Researcher: The target is a protein-tyrosine-phosphatase from the Parcubacteria group: MPIPDEVLLTQPWLSHILPFLYVGNHQAALDFDLLRNRRIKRMITLMQTDDASIDAVCRQLGISRKQFLIPDGWFEDREGIVCSLLHWIHEGRQAKEAVLVHCVASISRSPALILAYCVWSGMPIEEAMRLIGIHEPAAPVPRTLESFLKCIDCKLPPGYREWFHYRRFGY

The starting minibinder is: QKPAPPEVVEMAKEAFDFADDNGVGPDDPEFQKMLEELMKAAKKYPYLFNRVKMGLIRQFGVGDKFLQELEEKAKQ

Predicted starting complex, target first:
């Protein structure tokens, strides 16, 4: 059963994907108590435009924040930013620091980066898809996921469009 | 609610795959035409109709005004 779009746009929403790793929406990134209670130490913002309010919350809580200003959909990563972010997520894992990856609605960009991290770190892509599926809204647009996977020399898995259609339409 | 017929479900998949494959959004004339035809076919299947509207919001960030205009065009 899909979560209403109004919830994803107006209320904090996040899912615990791995012991150290969360996926969430824009409102979760602004929620001081949520971030503090989850002991978030690192945050990655994947939005087309920055929001200085997130930076203010992060400064108050001592959260280190990185961002990659990208649209949902296809992008080119000529500077290797995706791989830099994957290494940074992994540093958080090794330091036992909780990491939040978020975008606007937590549907496409942030789940796509988490899928890329899981695969890059050695997880089979099918297992990574099951894991991100814990986050009910997750349905990365195929070109968005392709853009992230290209950075790690990986292609969309067979059957990805069928999985995407099912999550989008229920068919 | 009754499930939509396979041909209407395929219209939804094709429209959204077209937008994704071509990097276009709701301002693209061909995508708009596909959406109008899809909404006309889907309007008597409330589950699919609502999932299409959700998809437009989630993928393109369309507002209530856009959705209302699209629904009005689908009545013809």

Where do they meet?

Modeller: Binder helices 1 and 3 surround the target's C-terminal F169 and Y171. Helix 1 also meets target R161 and H165, while helix 3 reaches R168, I107 and the target's N-terminal stretch. All structures and binding effects here are computed, not measured.

Researcher: Say what the binder mutations A4->L/A12->I/I57->M do to the interaction.

Modeller: They loosen it greatly in the prediction, leaving no reliable pose. Originally, A4's backbone hydrogen-bonds to target Y171, A12 rests against F169, and I57 against D5. Branched isoleucine may crowd F169, but no mutation is isolated.

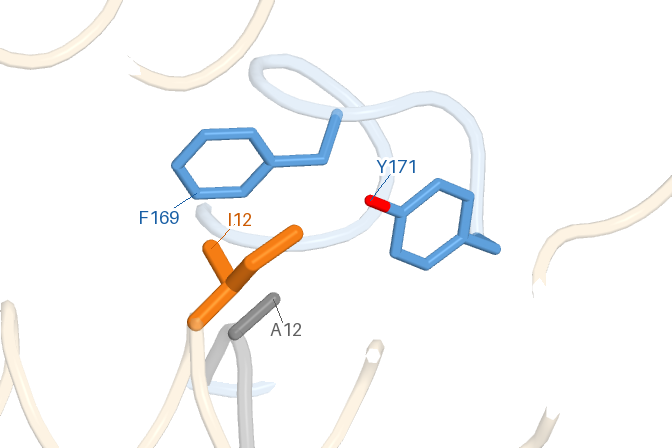
A12->I near target F169 and Y171, with the old side chain gray, the new one orange and target residues blue. These views use one predicted model apiece and draw its polar contacts as dashes; the description keeps to bonds found in a majority of the models.

Researcher: Is F16->L/G23->H harmful or helpful to the complex?

Modeller: Very harmful, by prediction; the binder cannot be placed with confidence. Leucine removes the helix 1 ring that lies against target F169, and histidine enlarges a loop glycine grazing R143. Either could be responsible.

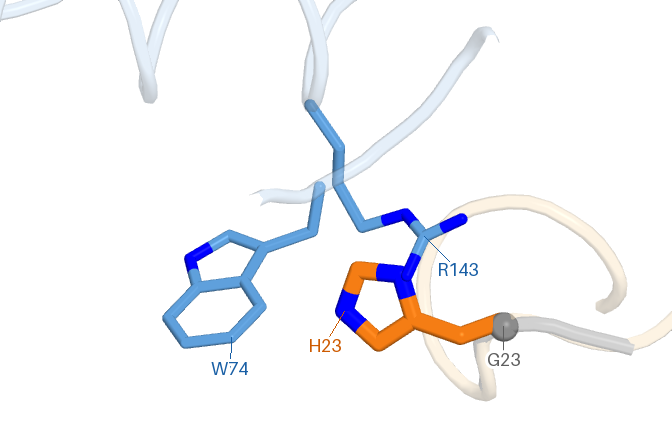
G23->H near target W74 and R143, overlaid on the earlier pose.

Researcher: Is G55->F a weaker or stronger partner?

Modeller: Much stronger, the model suggests, so it becomes the reference. This helix 3 glycine only brushes target R168, whereas phenylalanine covers both R168 and I107, plausibly filling a gap. The pose shifts: binder F16 meets R168, D20 leaves R143 and pairs with R168, and R58 forms a salt bridge with target E136.

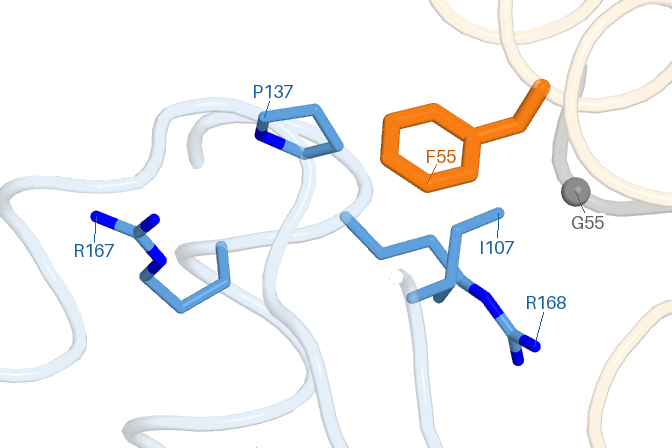
G55->F beside target I107, P137, R167 and R168.

Researcher: What does K13->F/R58->Y do to the interaction?

Modeller: It tightens the predicted interaction, giving a new reference. In helix 1, F13 keeps lysine's contacts with target H165 and F169 and adds Y171, an aromatic setting suited to a ring. In helix 3, Y58 gives up the E136 salt bridge but keeps I107, lies along E6, L8 and L9, and hydrogen-bonds to the N-terminal backbone. Their separate contributions are unknown.

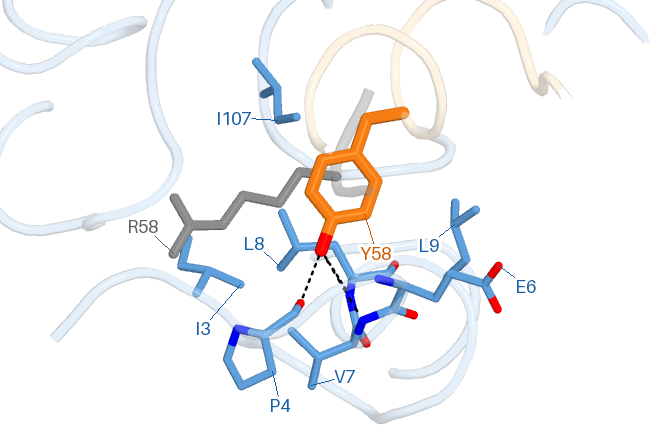
R58->Y beside the target's I3-to-L9 stretch and I107.

Researcher: Is K44->D/F55->S harmful or helpful?

Modeller: Neither; the prediction is roughly neutral, and the reference stays. Loop position 44 has no lasting target contact either way. S55 keeps target R168 but loses I107, while binder D20 regains R143 and R161, perhaps compensating. The ring at 55 seems dispensable here.

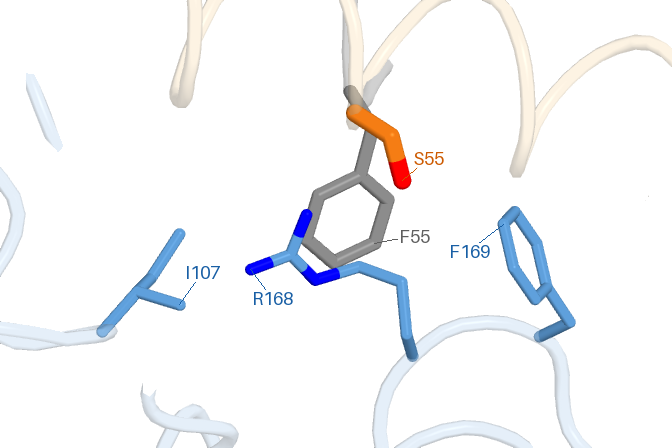
F55->S near target I107, R168 and F169.

Researcher: Is E36->D a weaker or stronger partner?

Modeller: Apparently neither, in the model. This helix 2 position stays off the interface and keeps its charge, so little change is expected.

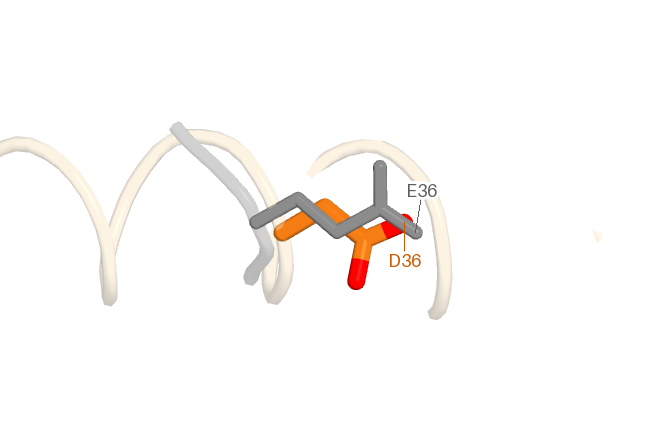
E36->D, with no target residue close enough to draw.

Researcher: Say what F16->D/Y47->S does to the interaction.

Modeller: It loosens it sharply, with no dependable complex predicted. In the reference, F16 lies against target R168 and F169, and helix 3's Y47 against P2 and Y171. Small polar replacements probably strip away nonpolar cover from both sides.

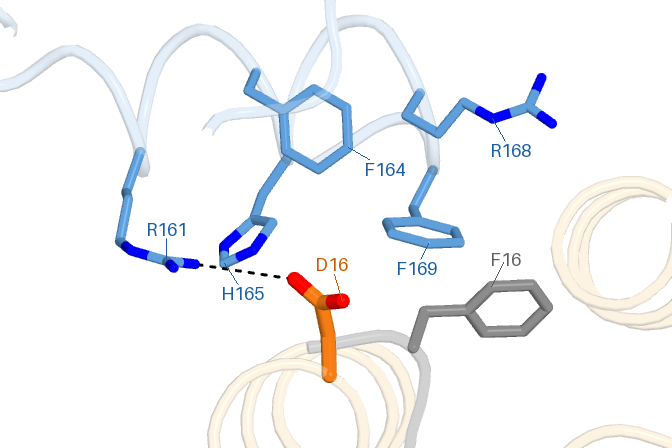
F16->D near target R161, H165, R168 and F169.

Researcher: Is V9->D harmful or helpful?

Modeller: Severely harmful in the prediction, which settles on no clear pose. V9, in helix 1, presses against target Y171. Aspartate would put a charge against that ring, where shedding its water is likely costly.

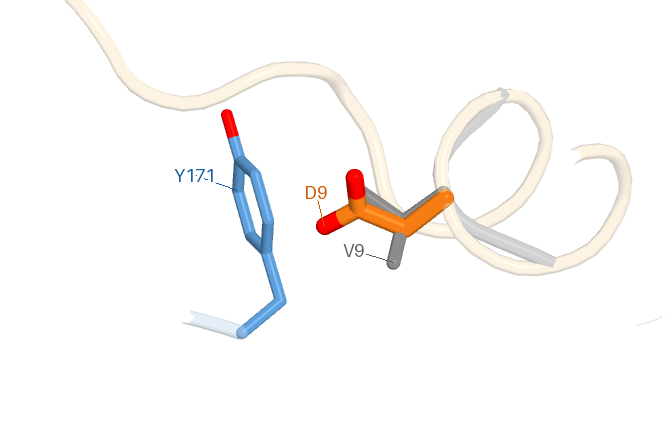
V9->D near target Y171, overlaid on the earlier pose.

Researcher: Is A12->M weaker or stronger?

Modeller: Far weaker, it appears, with no trustworthy modelled pose. Alanine's methyl sits against target F169. Methionine is also nonpolar, so I infer a problem of space.

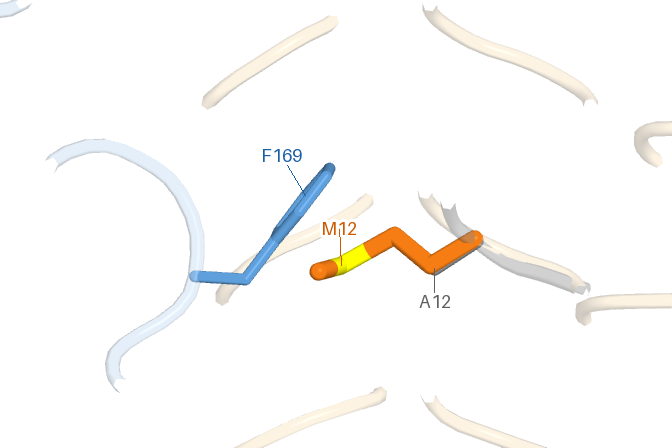
A12->M near target F169, overlaid on the earlier pose.

Researcher: What does A4->G/D20->Y/Y58->L do?

Modeller: It greatly loosens the predicted interaction, and the placement becomes uncertain. Glycine may make the loop holding target Y171 floppier, Y20 cannot keep the salt bridge to R168, and leucine lacks Y58's hydrogen-bonding hydroxyl. The blame cannot be divided.

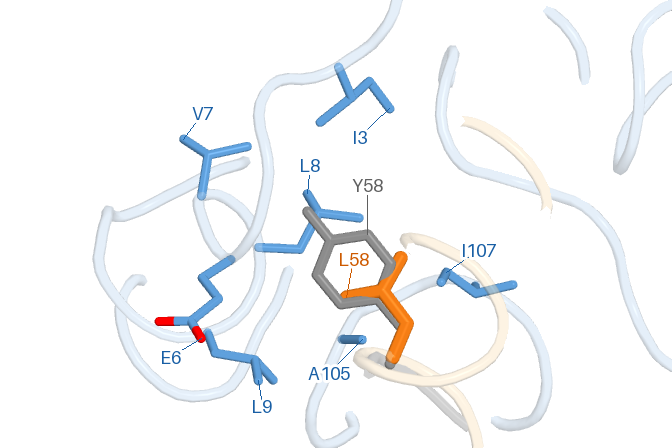
Y58->L near target V7, L8, L9 and I107, overlaid on the earlier pose.

Researcher: Is E10->K/F55->S/K65->E harmful or helpful?

Modeller: Neither; predicted binding is about level, so the reference stands. The charge reversals, in helices 1 and 4, lie outside the interface. Again S55 keeps target R168 and drops I107, while binder D20 returns to R143.

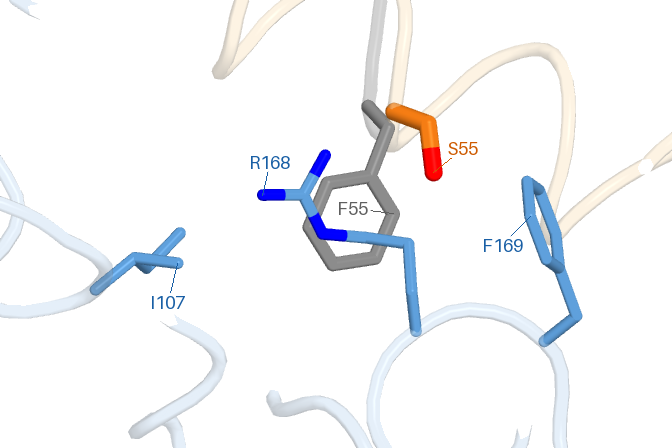
F55->S beside target I107, R168 and F169.

Researcher: Is Y47->R/R51->Y/Q59->A a weaker or stronger partner?

Modeller: Much weaker, by prediction, without a credible pose. These mutations remove three helix 3 features together: Y47's ring against target Y171, R51's hydrogen bonds to the backbone of R167 and R168, and Q59's hydrogen bond to R168. Any of these losses could matter.

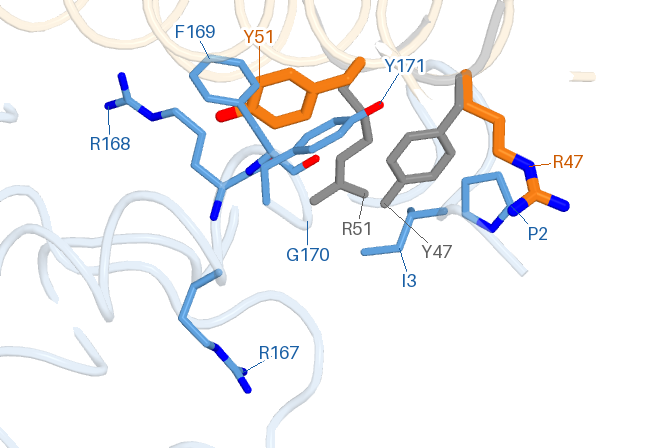
Y47->R/R51->Y near target P2 and R167 to Y171, overlaid on the earlier pose.

Researcher: Say what F55->W does to the interaction.

Modeller: Nothing notable; the modelled interaction holds, as does the reference. Tryptophan keeps target I107 and R168, adds A139 and hydrogen-bonds to R168's backbone. Binder D17 and M54 lose packing against H165 and I3, which may offset that.

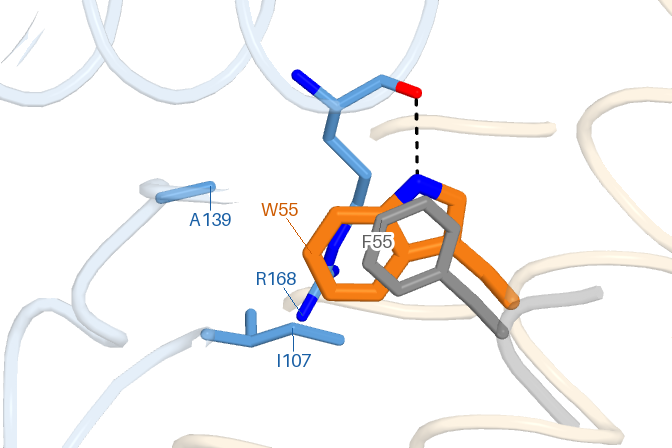
F55->W beside target I107, A139 and R168.

Researcher: Is A12->G/R51->L harmful or helpful?

Modeller: Very harmful, according to a prediction that finds no convincing arrangement. Glycine removes the methyl against target F169 and may destabilize helix 1. Leucine cannot make R51's hydrogen bonds to the target backbone. Neither effect is isolated.

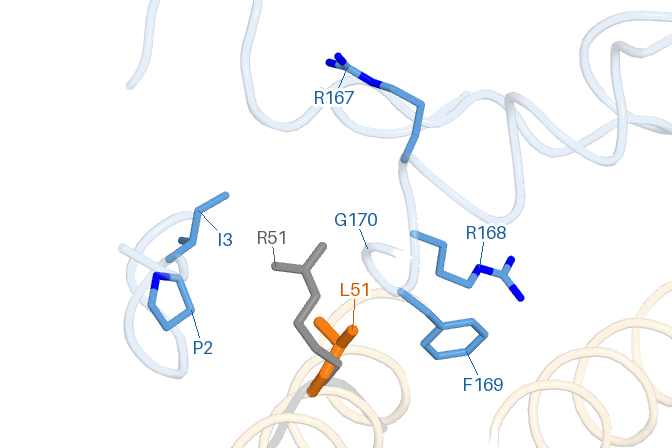
R51->L near target P2 and R167 to G170, overlaid on the earlier pose.

Researcher: Is R51->K/F55->S/Y58->R weaker or stronger?

Modeller: Stronger, the model suggests, and it becomes the reference. K51 trades hydrogen bonds to the target backbone for contact with F169, so those bonds appear dispensable. S55 only skims R168 and F169. R58 gives up tyrosine's hydrogen bonds, restores the E136 salt bridge and lies against V7, I107 and P137. Binder M54 and I57 gain target V7 and L8, although D21 loses R161. Better nonpolar packing may explain the gain, but the credit belongs to the combination.

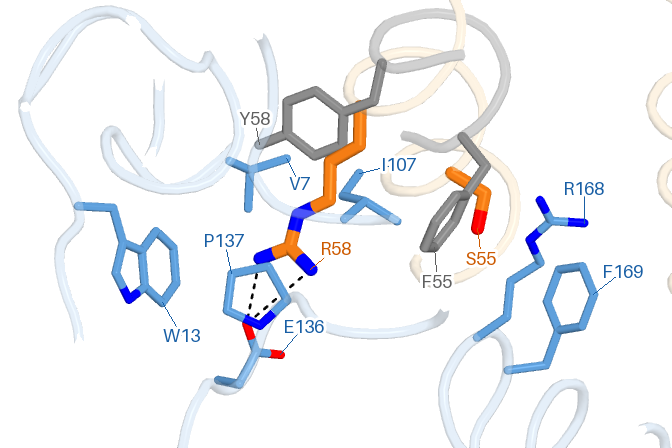
F55->S/Y58->R near target V7, I107, E136, P137 and R168.

Researcher: What does A4->Y/N50->F/E71->S do to the interaction?

Modeller: It loosens the predicted interaction considerably. Y4 lies against target Y171, replacing alanine's backbone hydrogen bond. F50 loses asparagine's faint contact with M1, and position 71, in helix 4, stays clear. Binder K2 and P3 gain the target's tail, but M54, I57 and R58 lose their contacts with V7 and L8, possibly the costlier change.

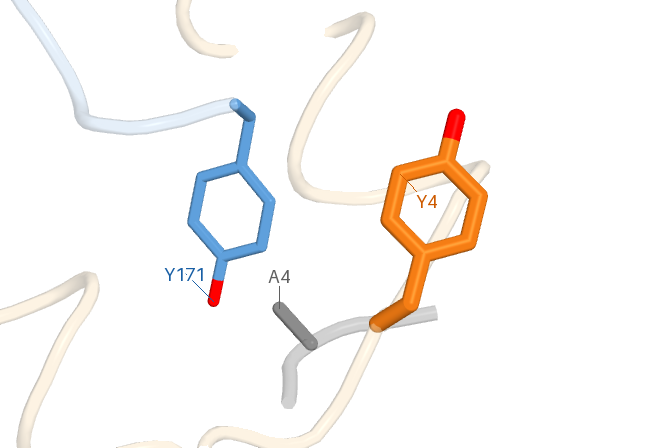
A4->Y beside target Y171, with the old binder laid onto the new pose.

Researcher: Is A12->N harmful or helpful?

Modeller: Strongly harmful in the model, leaving the pose unresolved. Asparagine brings a larger, polar group to target F169. Together with the isoleucine, methionine and glycine candidates, this suggests a snug space suited to a methyl, though only methionine and asparagine appear as lone mutations.

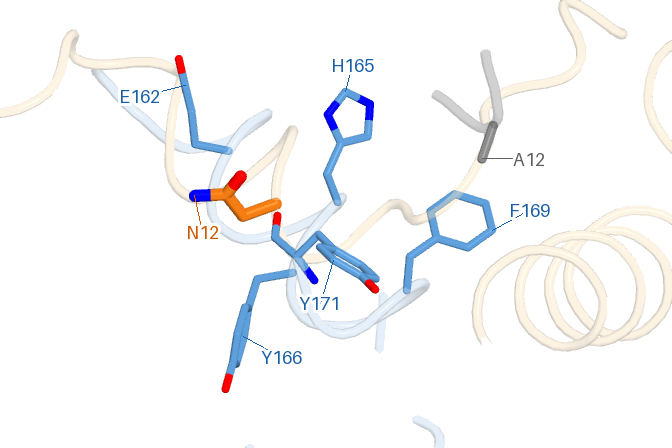
A12->N near target H165, Y166, F169 and Y171, overlaid on the earlier pose.

Researcher: Which candidate is best overall?

Modeller: The R51->K/F55->S/Y58->R candidate, predicted to bind far better than the start, in a confidently modelled complex. Its net mutations are K13->F/R51->K/G55->S, and its sequence is: QKPAPPEVVEMAFEAFDFADDNGVGPDDPEFQKMLEELMKAAKKYPYLFNKVKMSLIRQFGVGDKFLQELEEKAKQ

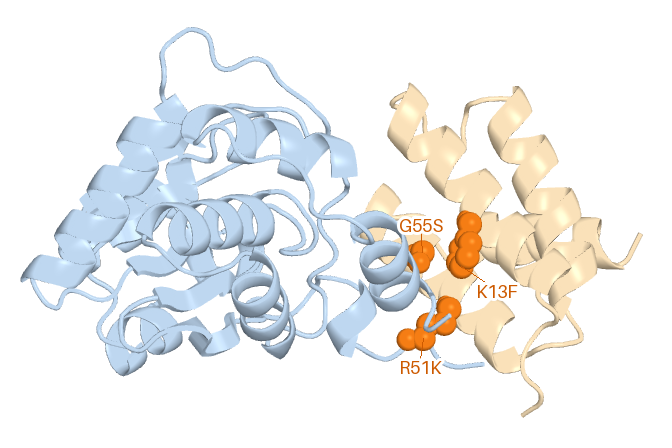
The final complex, with the target pale blue, the binder pale orange and side chains differing from the start as orange spheres.

Researcher: What does this target want from a binder?

Modeller: The predictions favor a close, largely nonpolar enclosure for target F169 and Y171: binder V9, a small A12, aromatic F13, F16 and Y47, plus L48 and K51's long chain. At the edge, they favor acidic D17 and D20 facing target R161 and R168, with Q59 hydrogen-bonding to R168. They also favor nonpolar M54 and I57 against target V7 and L8, and R58 reaching past I107 to E136. Position 55 accepts serine, phenylalanine or tryptophan.

The clearest things to avoid are a negative charge at 9 and a larger side chain at 12. Replacing the rings at 16 or 47, or changing A4, also looks risky, though that evidence comes only from combined mutations.